Student: The target is a bacterial methylated-DNA--[protein]-cysteine S-methyltransferase: MAITQKDGIGYEGPVLFAFDGAELCFLGLTDQQADLQKHFPQSALAPATNVQLKAAKNWLLTGEDAPAMTLYGTAFQQKVWKELLKIPCGKTVTYQYVAEKIGKPKAVRAVGSAVGKNPLSVFVPCHRVVHTSGGKVNYGWGAEIKLQLLTFESLL

The starting nanobody, numbered sequentially, is: QVQLQESGGGLVQAGGSLRLSCAASGNTSGILLMGWYRQAPGKERELVAGIVTGSSPLYADSVKGRFTISRDNAKNTVYLQMNSLKPEDTAVYYCAVADADKDVPLGGFPYWGQGTQVTVSS

Here is the predicted structure of the unmutated complex.
């Protein structure tokens, strides 16, 4: 699936969705089923049905009418991801900033791990988290895709 | 370290065209994103167009349909073809690049050129 500029999330390429009942629980910028299984290794989750896929694709194309979503993770991971949801499009924050905002300023490494385990790419905007001192670009789907998402958002 | 050299700026009448070039030199193996920013007097620097390896070009709304970004990987050069120029396009135009080795705060590009002036007269 390809998303054109301004009519979606700024990503052109494959997307993999998984639902738990009616709620989206996985969004990966990939076409590899193994990436889903890595996040949910002991789950009865399945890739989206055609109806669910159509709804999720419409959200990716329009940026509107997001499906209902569920974030599966530890309490710490959920604190991190909920803080990421506050980062506006077109802005970035540092890992240290996130650690401070969740009240755990010494847990930067644990924050980085939680950011990397985000099951709902783009919806939880982990691509908007960057290094304070300009270390290597980290993103679960690669530096090219992170830069593409950030470049698209800076143009909105 | 990457060095960027812009060229092609100048004075042009409204409705005219210019082509900007930016040659990258130095440690260029790993450049993932090349782009053009502009800064008009008294305004913030804004992204005009960008191209990420493996992806379609991206454009600001204000230039879409008039400007075309392209990349020659063999020459490590990015171009901005600017057609149907308007006085509002008057600005210093900056080439910028990003690679995988430097994640920058606030989404900026780590490497910048010195800029080339584009002036569009009415």
């Amino acid at each position: 699936m390809a998303i054109t500029q301004k009519d979606g999330i700024g990503y052109e390429g494959p997307v993999l969705f998984a639902f738990d009942g009616a709620e989206l629980c996985f969004l990966g910028l990939t076409d590899q089923q193994a990436d889903l299984q890595k996040h949910f290794p002991q789950s009865a989750l399945a890739p989206a049905t055609n109806v669910q896929l159509k709804a999720a694709k419409n959200w990716l194309l329009t940026g509107e009418d997001a499906p209902a979503m569920t974030l599966y993770g530890t309490a710490f991971q959920q604190k991190v991801w909920k803080e990421l949801l506050k980062i506006p499009c077109g802005k970035t924050v540092t890992y240290q900033y996130v650690a401070e905002k969740i009240g755990k300023p010494k847990a930067v490494r644990a924050v980085g791990s939680a950011v990397g385990k985000n099951p709902l790419s783009v919806f939880v905007p982990c691509h908007r988290v960057v290094h304070t001192s300009g270390g290597k670009v980290n993103y679960g789907w690669g530096a090219e895709i992170k830069l593409q998402l950030l470049t698209f958002e800076s143009l909105l | 370290q990457v060095q960027l050299q812009e060229s092609g700026g100048g004075l042009v009448q409204a409705g005219g065209s210019l082509r900007l070039s930016c040659a990258a030199s130095g440690n260029t193996s790993g450049i993932l994103l090349m782009g053009w920013y502009r800064q008009a007097p008294g305004k913030e620097r804004e992204l005009v167009a960008g191209i990420v390896t493996g992806s379609s070009p991206l454009y600001a709304d204000s230039v879409k349909g008039r400007f075309t970004i392209s990349r020659d990987n063999a020459k490590n050069t990015v171009y901005l073809q600017m057609n149907s120029l308007k006085p509002e396009d008057t600005a210093v135009y900056y080439c910028a690049v990003a690679d995988a080795d430097k994640d920058v705060p606030l989404g900026g590009f780590p490497y910048w050129g010195q800029g080339t002036q584009v002036t569009v007269s009415s």

Tutor: All structures and binding outcomes here are computed predictions, not measurements.

Student: Does Asp99His + Leu106Phe improve or worsen predicted binding?

Tutor: It worsens it greatly. In the binder's CDR3, Asp99 only grazes target Val137, and Leu106 grazes target Thr92. The variant has no reliable pose, and such faint contacts don't explain why. The starting design remains the parent sequence.

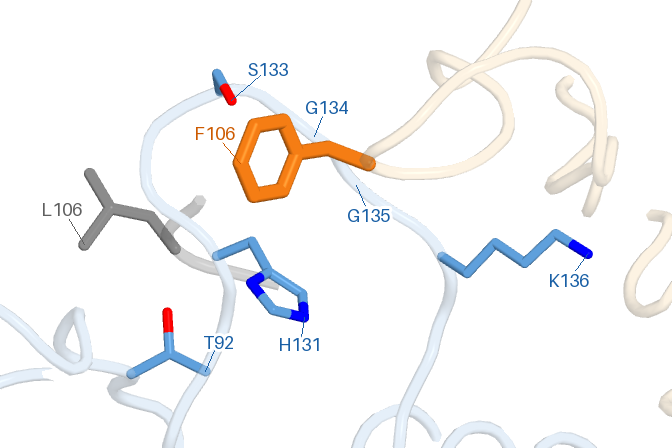
Leu106Phe overlaid on the earlier pose near target Thr92 and His131, with the old side chain gray, the new one orange and target residues blue. Here and below, any dashes link polar atoms that lie close in one sampled model; the text counts only contacts that most of the models share.

Student: Asp103Glu: keep or toss?

Tutor: Keep; predicted binding improves. Asp103 in CDR3 lies against target loop residues Val130, His131 and Val137, hydrogen-bonds to the backbones of His131 and Gly135, and forms a salt bridge with target Lys146. Glutamate preserves all this and adds a backbone-to-backbone hydrogen bond with target Gly134. Its extra methylene may let the loop settle better while the charge stays paired. This becomes the parent sequence.

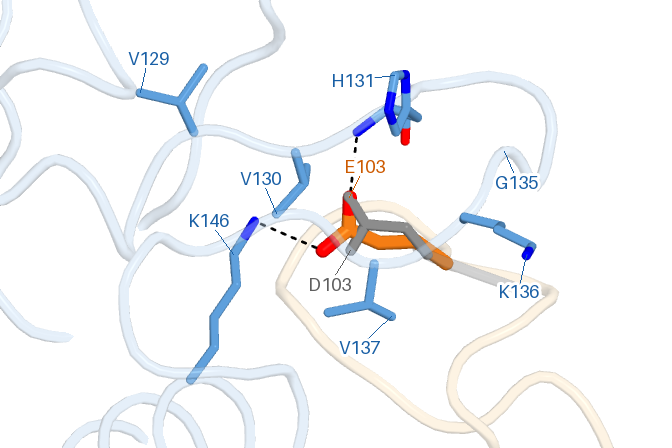
Asp103Glu with target Val130, His131, Gly135, Val137 and Lys146.

Student: Does Val52Ile strengthen the binder's modelled hold?

Tutor: No, it gets much weaker. Val52 in CDR2 rests on Glu144, Leu147 and Gln148 of a target helix. Isoleucine keeps Gln148 and reaches Thr151 but loses Glu144 and Leu147, suggesting that even one more carbon fits poorly.

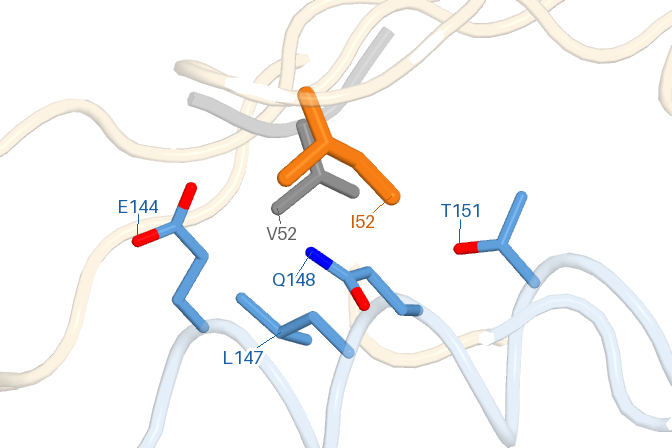
Val52Ile with target Glu144, Leu147, Gln148 and Thr151.

Student: Is Asp101Glu + Gly108Leu expected to increase affinity?

Tutor: Yes, an increase is expected, and both CDR3 mutations join the parent sequence. Asp101 only brushes the target's Gly134 to Lys136 stretch, whereas the longer glutamate forms a salt bridge with Lys136. Gly108 has no lasting contact, while leucine lays a nonpolar side chain on target Leu150 and Thr151. The binder's Pro105 also gains a backbone hydrogen bond to target Thr92. Either mutation, or both, could supply the benefit.

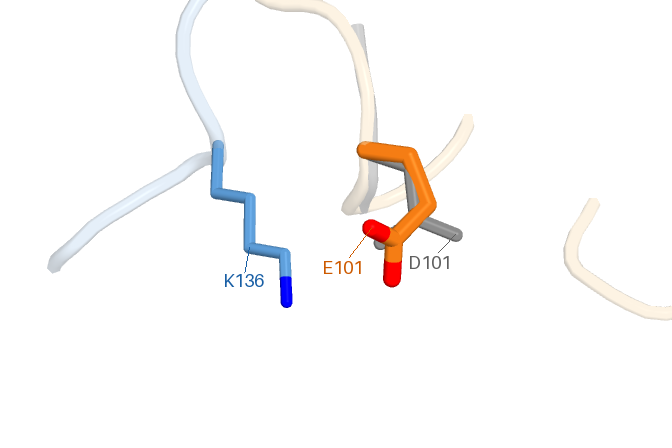
Asp101Glu with target Lys136.

Student: Is Leu33Arg + Val104Ile predicted to help or hurt binding?

Tutor: It hurts badly, leaving no dependable pose. Leu33 in CDR1 touches target Leu147, while Val104 in CDR3 just skims target Val130 and His131. Putting a charge against leucine is the likelier problem, but the mutations aren't tested separately.

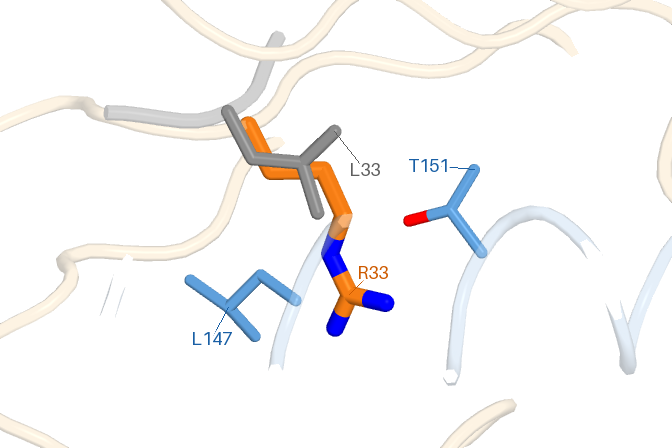
Leu33Arg with target Leu147 and Thr151.

Student: Should Ser55Gln + Ser56Lys stay or go?

Tutor: Stay; computed binding improves, making this the parent sequence. In CDR2, Gln55 still leans on target Gln148, though without serine's hydrogen bond. Ser56 has no persistent contact at this stage, whereas lysine forms a salt bridge with target Glu12 and a backbone hydrogen bond to Gln148. The binder's Leu58 now meets Gln148 too. The new charge pair plausibly helps, though the credit can't be divided.

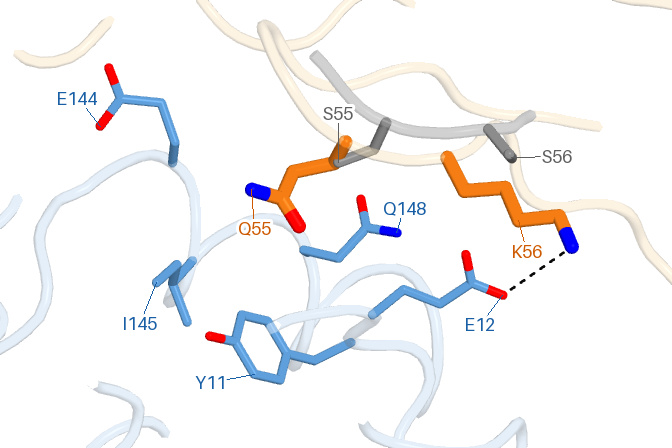
Ser55Gln + Ser56Lys with target Glu12, Glu144 and Gln148.

Student: Does Leu58Arg + Glu103Thr tighten the predicted grip?

Tutor: No, it weakens sharply, with no trustworthy pose. Leu58 in CDR2 covers target Gln148, Thr151 and Phe152, a partly nonpolar patch that may suit arginine poorly. Threonine at 103 is short and lacks the charge to pair with target Lys146. Either change could be responsible.

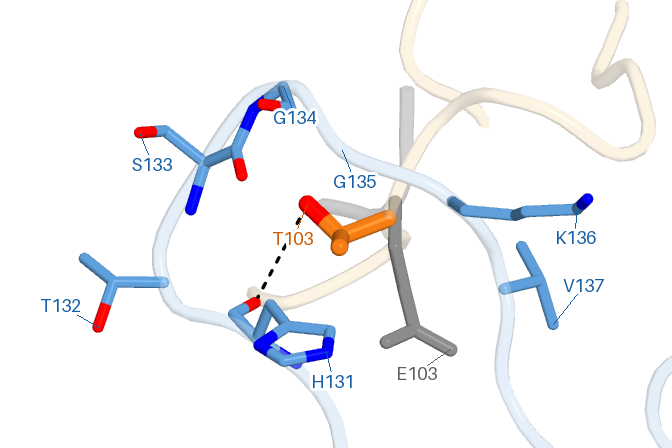
Glu103Thr beside the target loop from His131 to Val137.

Student: Should we expect higher affinity from Leu32Lys + Glu101Tyr?

Tutor: No, a large decrease is expected, and the pose becomes uncertain. Leu32 in CDR1 sits on target Ala143, Glu144 and Leu147. Lysine might seem a partner for Glu144, but it would also bring charge beside the nonpolar residues. Tyrosine at 101 cannot keep the salt bridge to target Lys136, so both mutations are suspects.

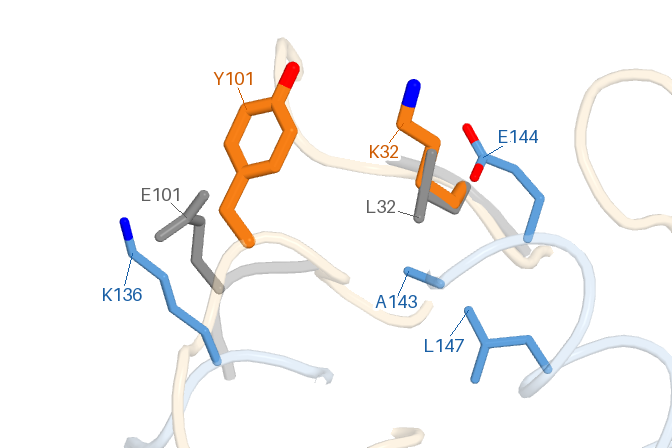
Leu32Lys + Glu101Tyr overlaid on the earlier pose, with target Lys136, Ala143, Glu144 and Leu147.

Student: Is predicted binding better or worse with Lys56Gln + Glu103Leu?

Tutor: Far worse. Gln56 still touches target Glu12 and keeps the backbone hydrogen bond to Gln148, but loses the salt bridge. Leu103 contacts target Val137 and Leu147, giving up the loop hydrogen bonds and the Lys146 pairing. The binder's Val52 also leaves Gln148. Losing charge pairs at both sites probably matters.

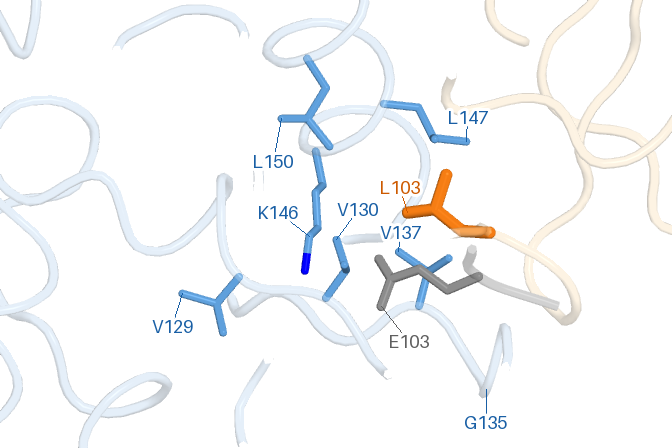
Glu103Leu with target Val137, Lys146 and Leu147.

Student: Thr53Gly + Tyr59Leu: keep or toss?

Tutor: Toss; predicted binding worsens. These CDR2 positions only graze target Glu144 and Leu155, respectively, both before and after. Elsewhere, binder Val52 loses target Gln148, and binder Glu101 loses its salt bridge to Lys136. The original residues may support the binder's shape, but their own contacts don't explain the drop.

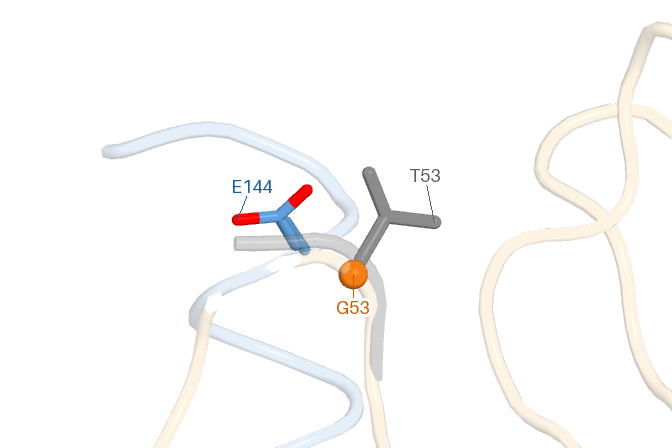
Thr53Gly with target Glu144.

Student: Does Glu103Leu alone strengthen modelled binding?

Tutor: No, it gets far weaker, even with Lys56 retained. Leucine nestles against target Val130, Val137 and Leu147, and binder Pro105 picks up target Thr94. But the hydrogen bonds to His131 and Gly135 and the Lys146 salt bridge disappear, as do the binder's Val52 contact with Gln148 and Glu101 pairing with Lys136. Nonpolar packing apparently cannot replace the carboxylate here.

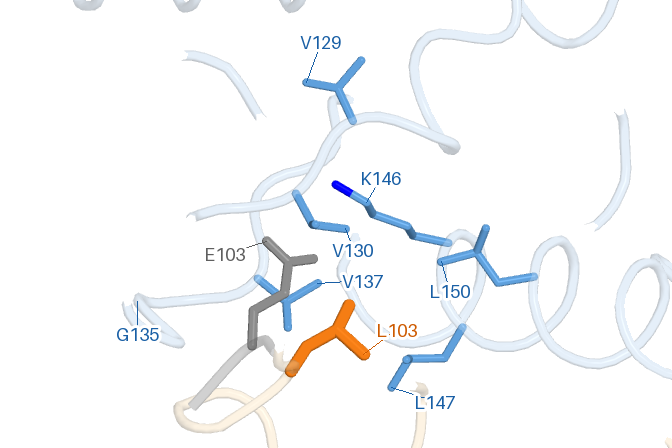
Glu103Leu with target Val130, Val137, Lys146 and Leu147.

Student: Is Leu58Phe expected to raise affinity?

Tutor: No, a steep fall is expected. Phenylalanine keeps leucine's contacts with target Gln148, Thr151 and Phe152 and adds Gly10 and Leu155. The contacts don't account for this result; perhaps the rigid ring fits awkwardly despite touching more surface.

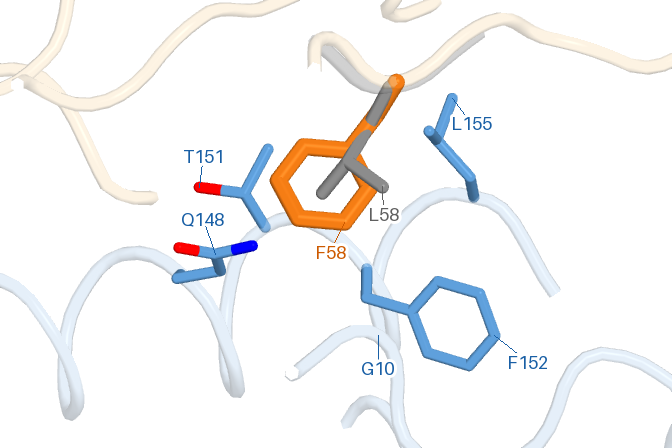
Leu58Phe with target Gly10, Gln148, Thr151, Phe152 and Leu155.

Student: Does Val52His improve or worsen computed binding?

Tutor: It worsens it greatly. Histidine keeps target Leu147 and Gln148 and hydrogen-bonds to Thr151, but loses Glu144. Binder Lys56 and Leu58 also lose their links to Gln148. Together with isoleucine, this suggests that larger side chains disturb how CDR2 sits on the helix.

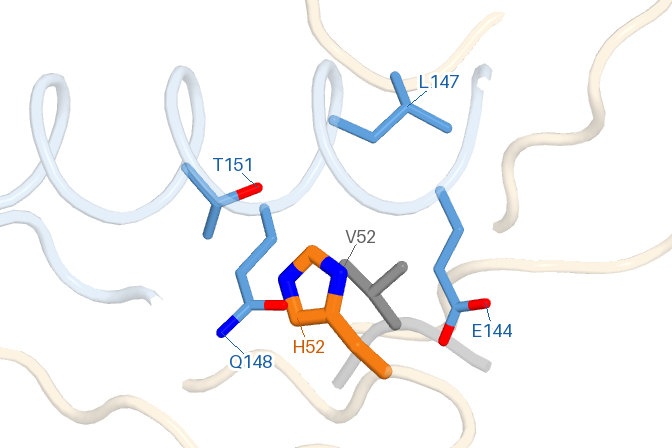
Val52His with target Glu144, Leu147, Gln148 and Thr151.

Student: Is Glu101Lys + Pro105Thr worth keeping?

Tutor: No; predicted binding is much worse, and the pose shifts. Lys101 makes no lasting contact, perhaps repelled by target Lys136, glutamate's former partner. Pro105 rests on target Thr132 and has a backbone hydrogen bond to Thr92, whereas threonine only brushes Val130. Charge reversal and a looser loop could each contribute.

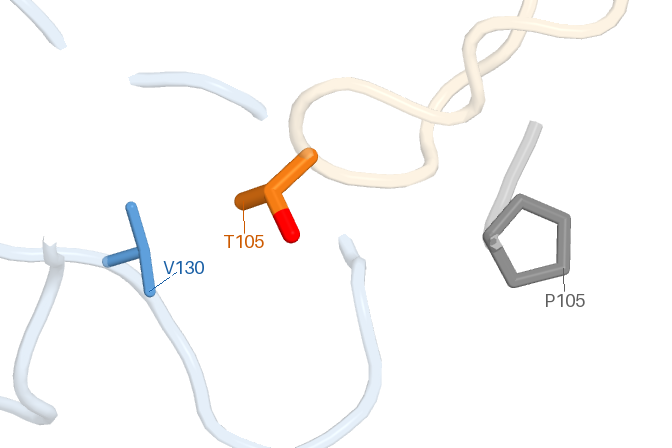
Pro105Thr near target Val130, with the old binder overlaid on the new pose.

Student: Does Glu103Met + Leu108Lys give a stronger predicted hold?

Tutor: No, a far weaker one, without a credible pose. Methionine has glutamate's reach but no charge for target Lys146, and lysine puts a charge where leucine meets target Leu150 and Thr151. This fits the other losses at 103, though Lys108 may share the blame.

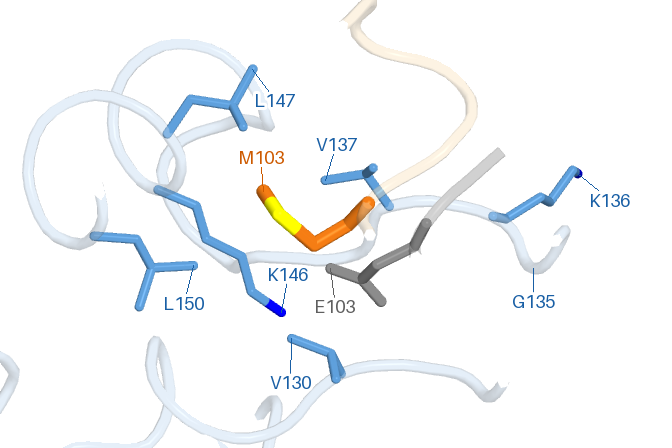
Glu103Met with target Val130, Val137, Lys146 and Leu147.

Student: Which design comes out best overall?

Tutor: The one carrying Ser55Gln + Ser56Lys + Asp101Glu + Asp103Glu + Gly108Leu: QVQLQESGGGLVQAGGSLRLSCAASGNTSGILLMGWYRQAPGKERELVAGIVTGQKPLYADSVKGRFTISRDNAKNTVYLQMNSLKPEDTAVYYCAVADAEKEVPLGLFPYWGQGTQVTVSS

It is predicted to bind far better than the starting design, with a confidently modelled interface.

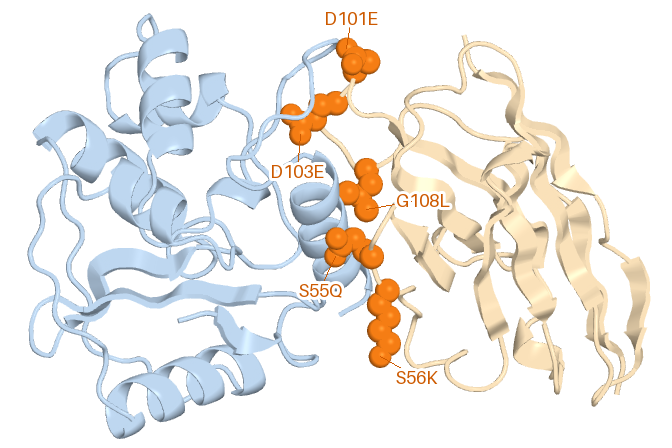
The final complex, with the target pale blue, the binder pale orange and the side chains that differ from the start as orange spheres.

Student: What does this target want from a binder?

Tutor: The predictions favor nonpolar side chains of modest size along the target helix, with complementary charges nearby. On the binder, Leu32, Leu33 and Val52 gather around target Leu147. Leu58 covers target Thr151 and Phe152, Leu108 meets Leu150 and Thr151, and framework Leu47 touches Leu155.

The clearest polar preference is an acid at binder position 103, preferably glutamate, bonding to the target's His131 backbone and pairing with Lys146. Backbone hydrogen bonds from binder Ala100 to target Val137 and from Pro105 to Thr92 also secure CDR3. Glu101 facing target Lys136, and Lys56 facing Glu12 with Gln55 alongside, are favored too, though that evidence, like Leu108's, comes from paired mutations.

The predictions disfavor removing the charge at 103 or enlarging 52 or 58, even when new contacts appear. More tentatively, they argue against positive charges at the helix-facing leucines and against changing lightly touching positions such as 53 and 59, which may hold the binder in shape.